Engineer: The target is a DUF771 domain-containing protein: MSQTLTVTIPDTHVLIPKVELEKLISKTLPVTWTMEDLIQESKLSRYLIFKRILEVPRFNKYLKENGIWFEGQGGSSSHYFDAELMRKFLKDYKKEIYNG

The starting antibody Fv, with heavy (HC) and light (LC) chains each numbered sequentially, is: VH: EVQLLESGGGLVQPGGSLRLSCAASGFLFGYKYMSWVRQAPGKGLEWVSSINPEGNLTYYADSVKGRFTISRDNSKNTLYLQMNSLRAEDTAVYYCARIDAMRRFVKMYMAVWGQGTTVTVSS VL: QAVLTQPASLSASPGASASLTCTLRSGFNVGDYNIYWYQQKPGSPPQYLLRYKSDSDKQQGSGVPSRFSGSKDASANAGILLISGLQSEDEADYYCMIVAYMVLVFGGGTKLTVL

Computed backbone of the complex, before any changes:
């Protein structure tokens, strides 16, 4: 089946190959972090991320209410985070997370 | 508390104009894609328009292009819909919705909805 | 011409299961799309239920009971919302949605009656 999609493209844009369009779209999409990404970026172990962030009621509420934390319910208990907002969170709450 | 509250609905004659507002609270409004979705009486949901966090990329359903303008004021945490050249088929409840996205253009959904404001276009 | 087609109504008994379909128009392959589902009760705004792309790529909405699940029937080119153990409060309108390059498209909705 040929995939036909309607996309609104401003008049100032040019037609490009589908492969290049998909590549550009992926680069402009919000970047999500896996738990492994969060471990790397925060320099905290998985255990400490749960204890100092995800299990702290006010942080749990903050992350869920702002749509930062996506709890996966697929075949595994995967966790995803909005990268921009999670980075902002780590910066804004640095003292509380790292015993500053 | 995350909340979206629409206002500005009312009765207007065909060809008229109306501006809807959506007041947002309890979340980082300036970081979220926002949308308008409408529902005609006894009918289904129809996506109307979306806007990116910065307010400089806007998207419209074909049925409203050229007549409706979505905008936002991040300093007031407010989303707007300017509706011009209104027609009877624009009669609907208009919902403001926050879009949560794991991947723009692919994994986007209306995570939070307002209560809606009613627009009636009648002579 | 509609991109997404849903049956207008469906009835099922309490405790039974309901299978709600969302059929994509020719030219759209259900395997390529995330299928989103929303529930709307009378007098209320819609609420997000879940997303299904595949068994390894799906998402349950916050607070949505596990008796709601998604799947696909590739031969019918359709997304499916399965509601098991039907309860009276499941009586509602159900909408499917897809996203295509920032164009969001809803199905026409199915009114589920629980008798």
């Amino acid at each position: 089946m040929s995939q036909t999609l309607t996309v609104t493209i401003p008049d100032t844009h040019v037609l490009i190959p589908k492969v290049e369009l998909e590549k550009l779209i992926s680069k402009t999409l919000p970047v999500t972090w896996t738990m492994e990404d969060l471990i790397q970026e925060s320099k905290l172990s998985r255990y400490l991320i749960f204890k100092r962030i995800l299990e702290v009621p006010r942080f749990n509420k903050y992350l869920k209410e702002n749509g930062i934390w996506f709890e996966g319910q697929g075949g595994s208990s995967s966790h995803y985070f909005d990268a921009e907002l999670m980075r902002k969170f780590l910066k804004d709450y640095k003292k509380e997370i790292y015993n500053g | 508390e995350v909340q979206l509250l629409e206002s500005g609905g009312g009765l207007v004659q065909p060809g008229g104009s109306l501006r809807l507002s959506c007041a947002a609270s309890g979340f980082l409004f300036g970081y979220k894609y926002m949308s308008w979705v409408r529902q005609a009486p006894g009918k289904g949901l129809e996506w109307v328009s979306s806007i990116n966090p910065e307010g400089n990329l806007t998207y419209y359903a074909d049925s409203v292009k050229g007549r409706f303008t979505i905008s936002r004021d991040n300093s007031k945490n407010t989303l707007y819909l300017q509706m011009n050249s209104l027609r009877a088929e624009d009669t609907a409840v208009y919902y403001c919705a926050r879009i949560d996205a794991m991947r723009r253009f692919v994994k986007m959904y209306m995570a939070v909805w307002g209560q809606g404001t009613t627009v009636t276009v009648s002579s | 011409q509609a991109v997404l087609t849903q049956p207008a109504s469906l009835s099922a008994s309490p405790g039974a299961s309901a299978s709600l379909t969302c059929t994509l128009r020719s030219g759209f392959n259900v395997g390529d799309y995330n299928i989103y589902w929303y529930q709307q009760k009378p007098g209320s705004p819609p609420q997000y239920l879940l997303r299904y792309k595949s068994d390894s790529d799906k998402q349950q909405g916050s607070g949505v009971p596990s008796r709601f699940s998604g799947s696909k029937d590739a031969s019918a080119n359709a997304g499916i919302l399965l509601i098991s153990g039907l309860q009276s409060e499941d009586e509602a309108d159900y909408y499917c949605m897809i996203v295509a390059y920032m164009v969001l498209v809803f199905g026409g909705g199915t009114k589920l009656t629980v008798l």

Analyst: All structures and effects here come from computational prediction, and none has been confirmed by experiment.

Engineer: What does HC V106Y with LC Y101L do?

Analyst: This variant is predicted to bind far better than the start and becomes the incumbent. HC Val106 has no consistent partner, whereas tyrosine rests on target Ser26. LC Tyr101 only grazes target Ile25, while leucine meets Leu21, Glu22 and Ile25, a partly greasy helix surface that plausibly suits it. The pose also shifts, bringing HC Tyr33 and Leu57 to target Thr28, and HC Ala101 to target Pro30. Neither edit can be credited alone.

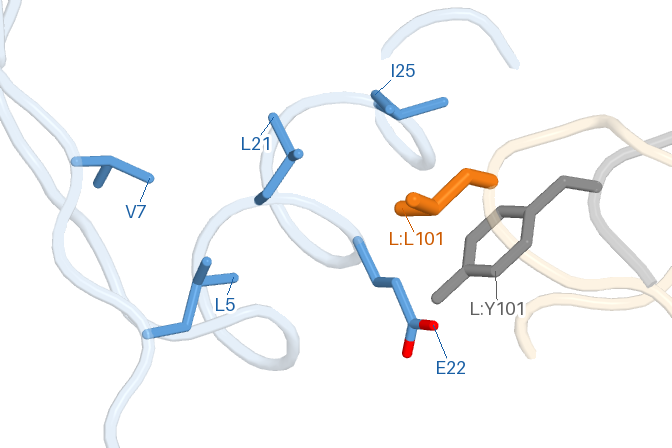
LC Y101L, old side chain in gray and new in orange, with target residues including Leu21, Glu22 and Ile25 in blue. These views use one predicted model apiece and draw its polar contacts as dashes; a bond that most other predictions lack is treated as absent in the text.

Engineer: How does HC L57I compare with that incumbent?

Analyst: It is computed to be unfavorable, so leucine stays. Leu57 in CDR-H2 leans on target Thr28, and isoleucine fails to hold that contact. Both are hydrophobic and equal in size, which suggests that where the side chain branches matters.

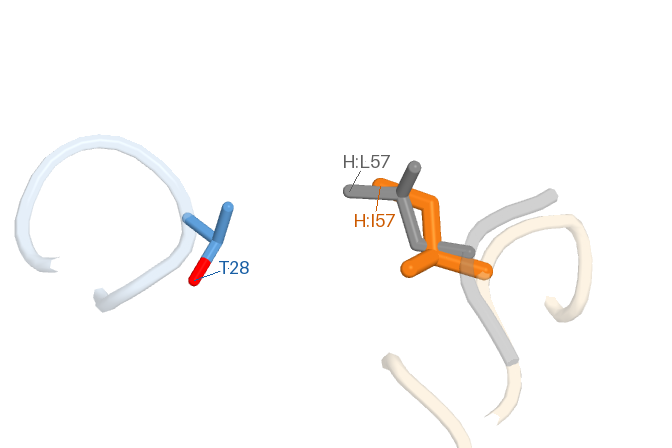
HC L57I beside target Thr28.

Engineer: What about HC D100G?

Analyst: The variant is predicted to bind far worse and is dropped. Asp100 in CDR-H3 lies against target Phe70. With glycine the antibody cannot be placed reliably, so the new contacts are unknown. Removing the side chain may both cost that packing and loosen the loop.

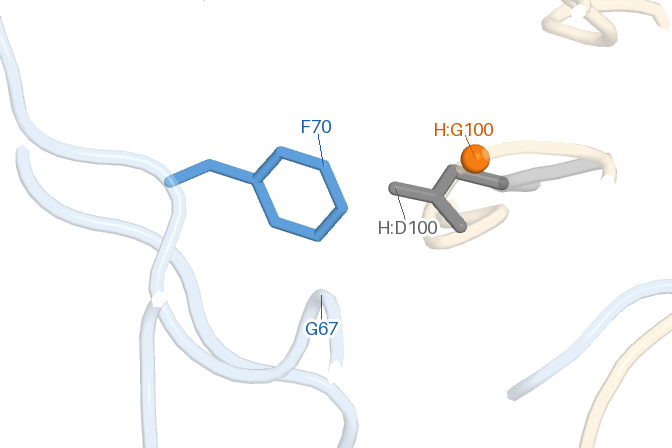
HC D100G laid onto the incumbent's pose, with target Gly67 and Phe70.

Engineer: And HC Y33W?

Analyst: This edit is computed to be favorable and is carried forward. Tyr33 in CDR-H1 hydrogen-bonds to the backbone of target Thr28 and touches Leu29. Tryptophan gives up the bond but spreads across target Thr28, Leu29 and Pro30. The broader ring's coverage of this largely nonpolar stretch seems to outweigh the loss.

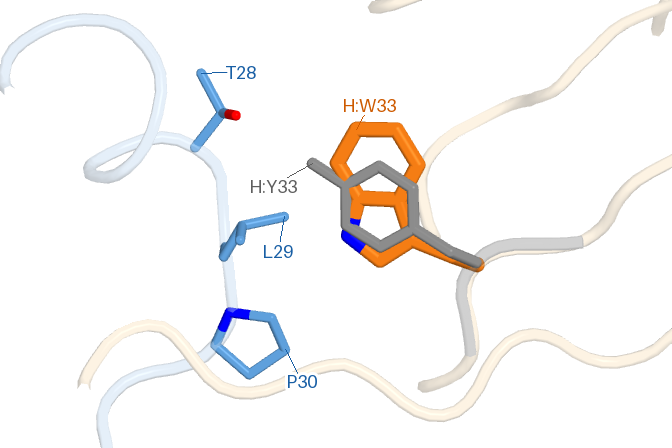
HC Y33W with target Thr28, Leu29 and Pro30.

Engineer: What happens with HC L28V/R98G?

Analyst: Predicted binding is far worse, and the incumbent stands. Leu28 in CDR-H1 sits against target Asn66 and Lys88, with its backbone hydrogen-bonded to Asn66. Arg98 in CDR-H3 bonds to the backbone of target Glu65. The variant yields no trustworthy placement. Shortening both side chains may undo the hold on that helix, but their shares cannot be separated.

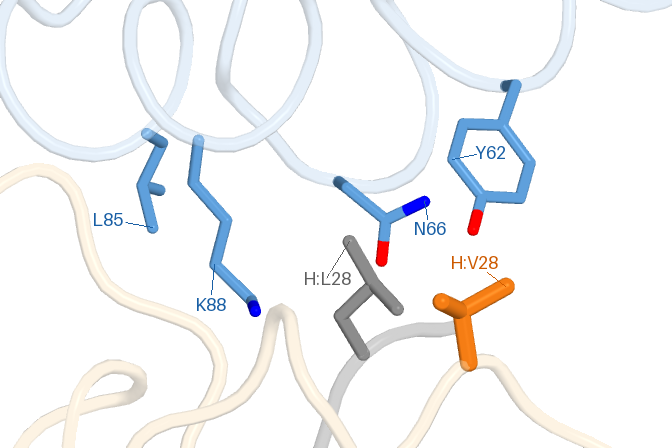
HC L28V with target Tyr62, Asn66, Leu85 and Lys88.

Engineer: How does HC Y31R/M102I fare?

Analyst: The pair is computed to be unfavorable and is not kept. Tyr31 in CDR-H1 covers target Glu84, Leu85 and Lys88; arginine forms salt bridges with Asp82 and Glu84 but no longer packs against Lys88. Met102 in CDR-H3 reaches target Thr32, Phe70 and Tyr80, while isoleucine retains only Phe70. Packing elsewhere against target Asn66, Pro30 and Leu29 also goes. The salt bridges apparently fail to compensate, though either edit could be responsible.

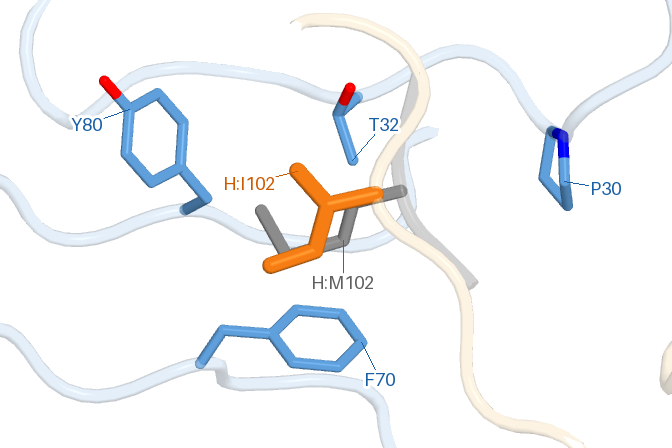
HC M102I with target Pro30, Thr32, Phe70 and Tyr80.

Engineer: What about HC K107M?

Analyst: It is predicted to bind better, making it the new incumbent. Lys107 in CDR-H3 only brushes target Leu29 and Phe70, whereas methionine settles against Phe70. An uncharged, flexible chain is probably a better neighbor for that aromatic ring. HC Tyr106 and the backbone of LC Leu101 also gain hydrogen bonds to target Glu22.

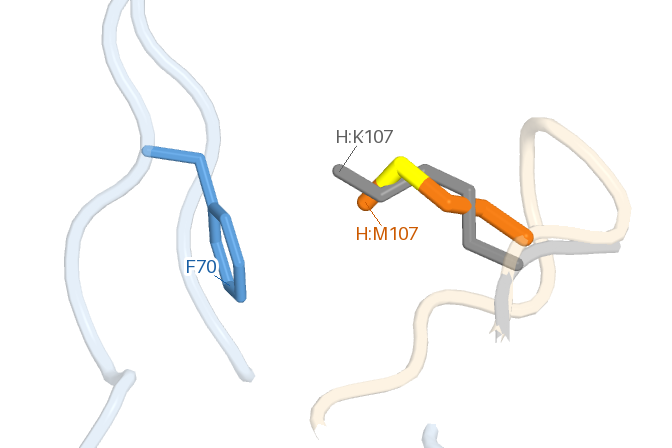
HC K107M beside target Phe70.

Engineer: And HC R98S?

Analyst: That is computed to be unfavorable, so arginine remains. Serine loses the hydrogen bond to the backbone of target Glu65 and finds no lasting replacement. HC Lys32 also loses its bond to the backbone of target Gly67. Arginine's reach seems important, which fits the earlier variant carrying glycine here.

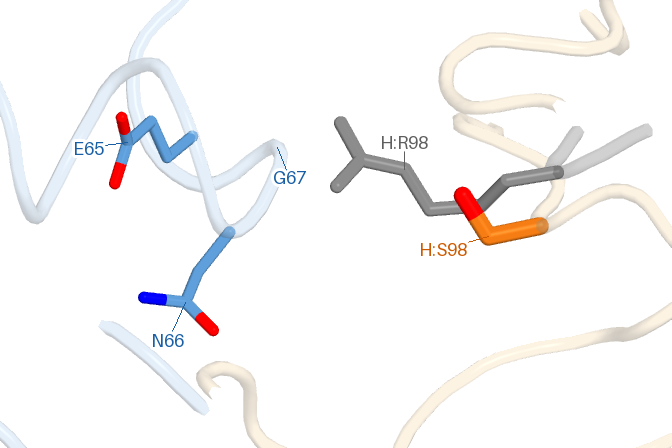
HC R98S with target Glu65, Asn66 and Gly67.

Engineer: What does HC F105H do?

Analyst: Predicted binding is about the same, and the incumbent is retained. Either ring at this CDR-H3 position rests on target Tyr80. The contacts that HC Tyr106 and LC Leu101 recently gained with target Glu22 disappear, suggesting that they contribute little.

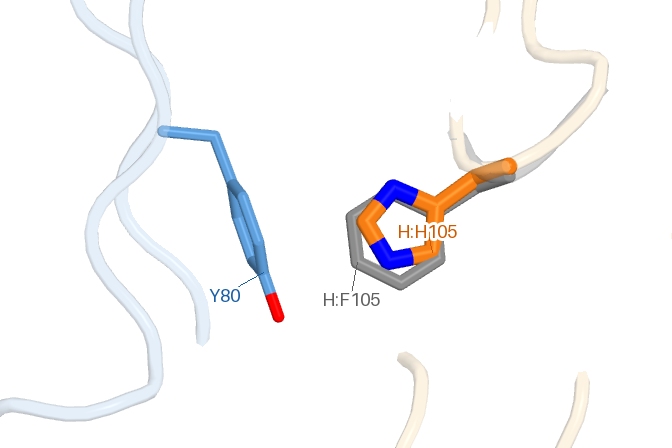
HC F105H beside target Tyr80.

Engineer: How about LC K58S?

Analyst: The edit is computed to be neutral and is not adopted. Lys58 in CDR-L2 only skims the target loop of Gln73, Gly74 and Gly75, and serine makes no persistent contact. There seems to be little to lose at this edge.

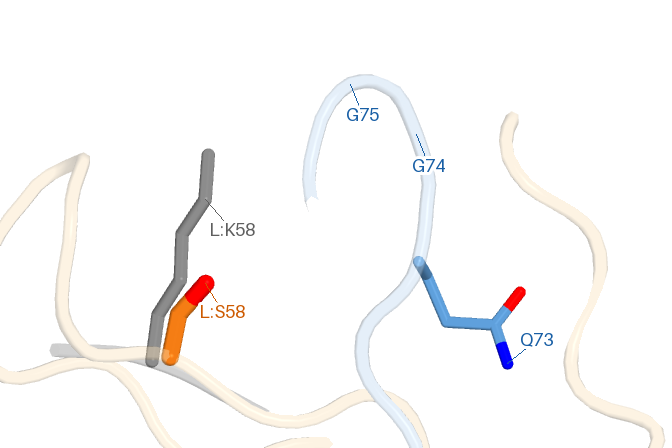
LC K58S with target Gln73, Gly74 and Gly75.

Engineer: What happens with HC F105V?

Analyst: It is predicted to bind about as well as the incumbent, which stays. Valine gives up phenylalanine's contact with target Tyr80 and gains no stable substitute. Together with the histidine variant, this implies that the position does not need a ring.

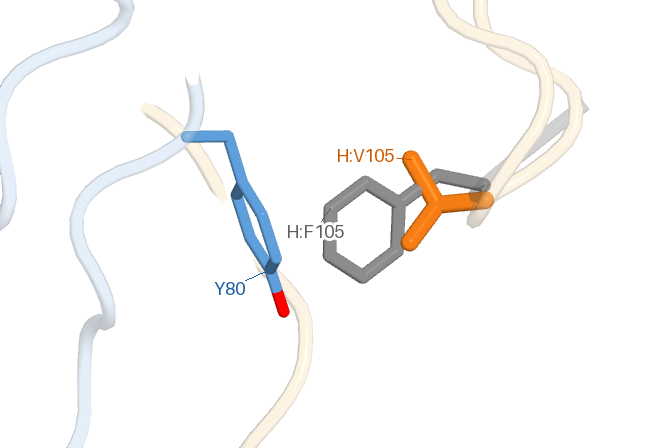
HC F105V beside target Tyr80.

Engineer: And HC M102L?

Analyst: Computed binding is essentially unchanged, so methionine stays. Leucine keeps target Thr32 and Phe70 and trades Tyr80 for Asp82. Isoleucine, in the earlier pair, holds only Phe70. A hydrophobic chain that spans Thr32 and Phe70 may therefore suffice, although isoleucine's own effect is not isolated.

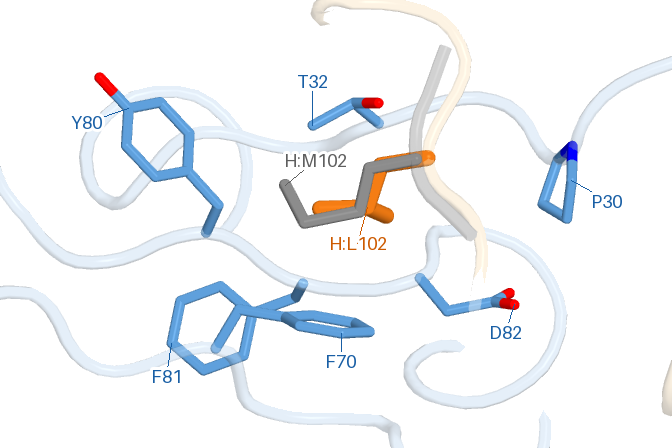
HC M102L with target residues including Thr32, Phe70, Tyr80 and Asp82.

Engineer: How does HC A101V/R104Y fare?

Analyst: This CDR-H3 variant is predicted to bind worse and is set aside. Valine keeps alanine's contact with target Pro30 and adds Leu29. Tyrosine, like arginine, lies against target Thr32 and Tyr80 and bonds to Thr32 through its backbone. HC Trp33 slips off target Thr28, but the contacts do not clearly explain the result or single out either edit.

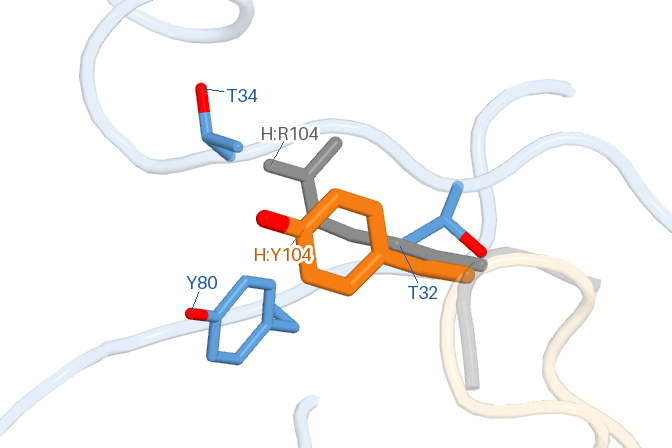
HC R104Y with target Thr32, Thr34 and Tyr80.

Engineer: What about HC R103I/R104S?

Analyst: The pair is computed to be strongly unfavorable, leaving the incumbent in place. Arg103 in CDR-H3 runs along target Ser26, Lys27, Leu29 and Val31 and hydrogen-bonds to the backbones of Lys27 and Leu29. Its own backbone bonds to target Pro30 and Thr32. Isoleucine preserves the packing, but of those bonds only the one to Pro30 survives. HC Ser104 still meets target Thr32 and Tyr80 and bonds to Thr32. Elsewhere, HC Trp33 loses target Leu29 and HC Tyr106 loses target Glu22. Losing the Arg103 bonds is a plausible cause, though the edits come together.

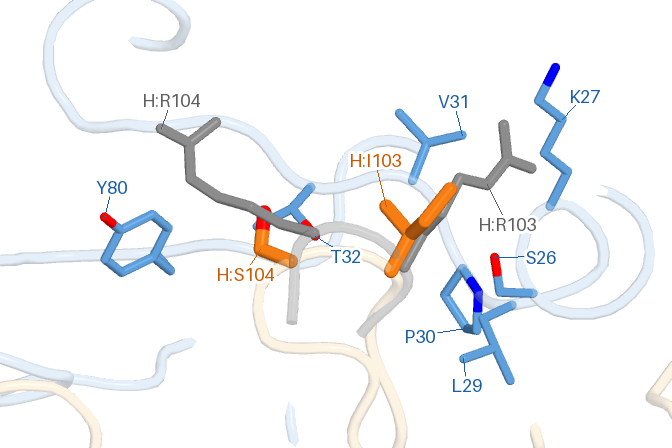
HC R103I/R104S with target Ser26, Lys27, Leu29, Pro30, Val31, Thr32 and Tyr80.

Engineer: And HC Y31R by itself?

Analyst: It is predicted to bind worse, so tyrosine stays. Tyrosine lies across target Glu84, Leu85 and Lys88. Arginine keeps Leu85 and makes a salt bridge with Glu84, but brings its positive charge close to Lys88. Some target Glu22 contacts also vanish, as they do in the neutral HC F105H variant, so lost ring packing and charge repulsion are likelier causes. This edit could account for at least part of the HC Y31R/M102I result.

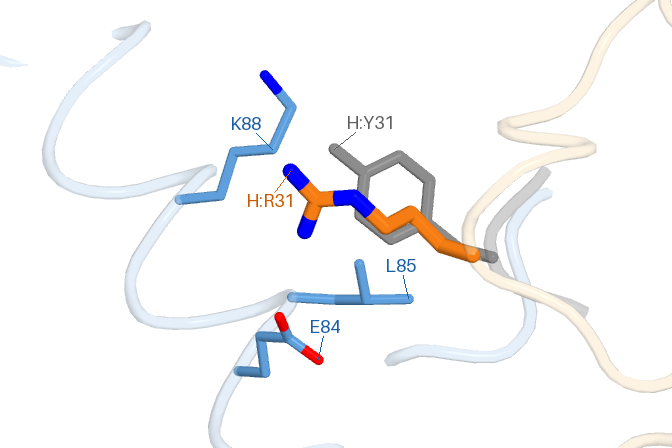
HC Y31R with target Glu84, Leu85 and Lys88.

Engineer: Which design ranks best overall?

Analyst: The incumbent with HC Y33W/V106Y/K107M and LC Y101L, which is predicted to bind far better than the start and has a confidently modelled interface. Its sequence is: VH: EVQLLESGGGLVQPGGSLRLSCAASGFLFGYKWMSWVRQAPGKGLEWVSSINPEGNLTYYADSVKGRFTISRDNSKNTLYLQMNSLRAEDTAVYYCARIDAMRRFYMMYMAVWGQGTTVTVSS VL: QAVLTQPASLSASPGASASLTCTLRSGFNVGDYNIYWYQQKPGSPPQYLLRYKSDSDKQQGSGVPSRFSGSKDASANAGILLISGLQSEDEADYYCMIVALMVLVFGGGTKLTVL

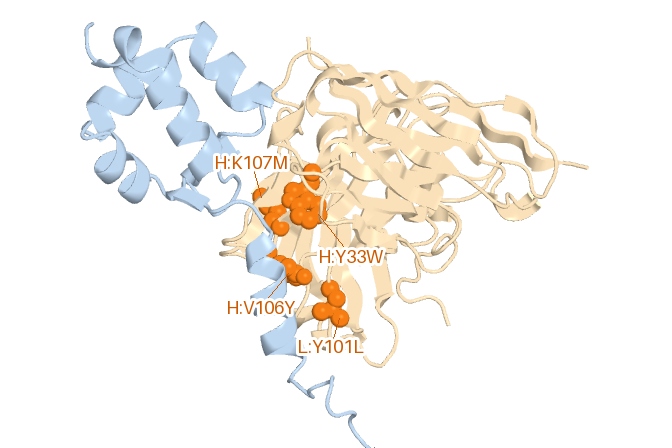
The whole final complex, with the target pale blue, the binder pale orange and side chains that differ from the start as orange spheres.

Engineer: What does this target want from a binder?

Analyst: The predictions favor nonpolar packing combined with hydrogen bonds to the target's backbone, mostly from the heavy chain. Around target Thr28 and Leu29, they prefer a broad ring at HC 33 and leucine at HC 57. At target Phe70, they favor methionine over lysine at HC 107, aspartate over glycine at HC 100, and either methionine or leucine at HC 102. HC Tyr31 suits the helix bearing target Leu85, and HC Arg98 supplies the long donor that reaches target Glu65.

Evidence from paired edits supports HC Tyr106 with LC Leu101 along the target helix from Leu21 to Ser26, and keeping HC Leu28, Ala101, Arg103 and Arg104. HC 105 and LC 58 tolerate the replacements tried. The predictions discourage shortening the arginines that bond to the target's backbone, putting glycine at HC 100, moving the branch point at HC 57, and replacing the ring at HC 31 with a positive charge beside target Lys88.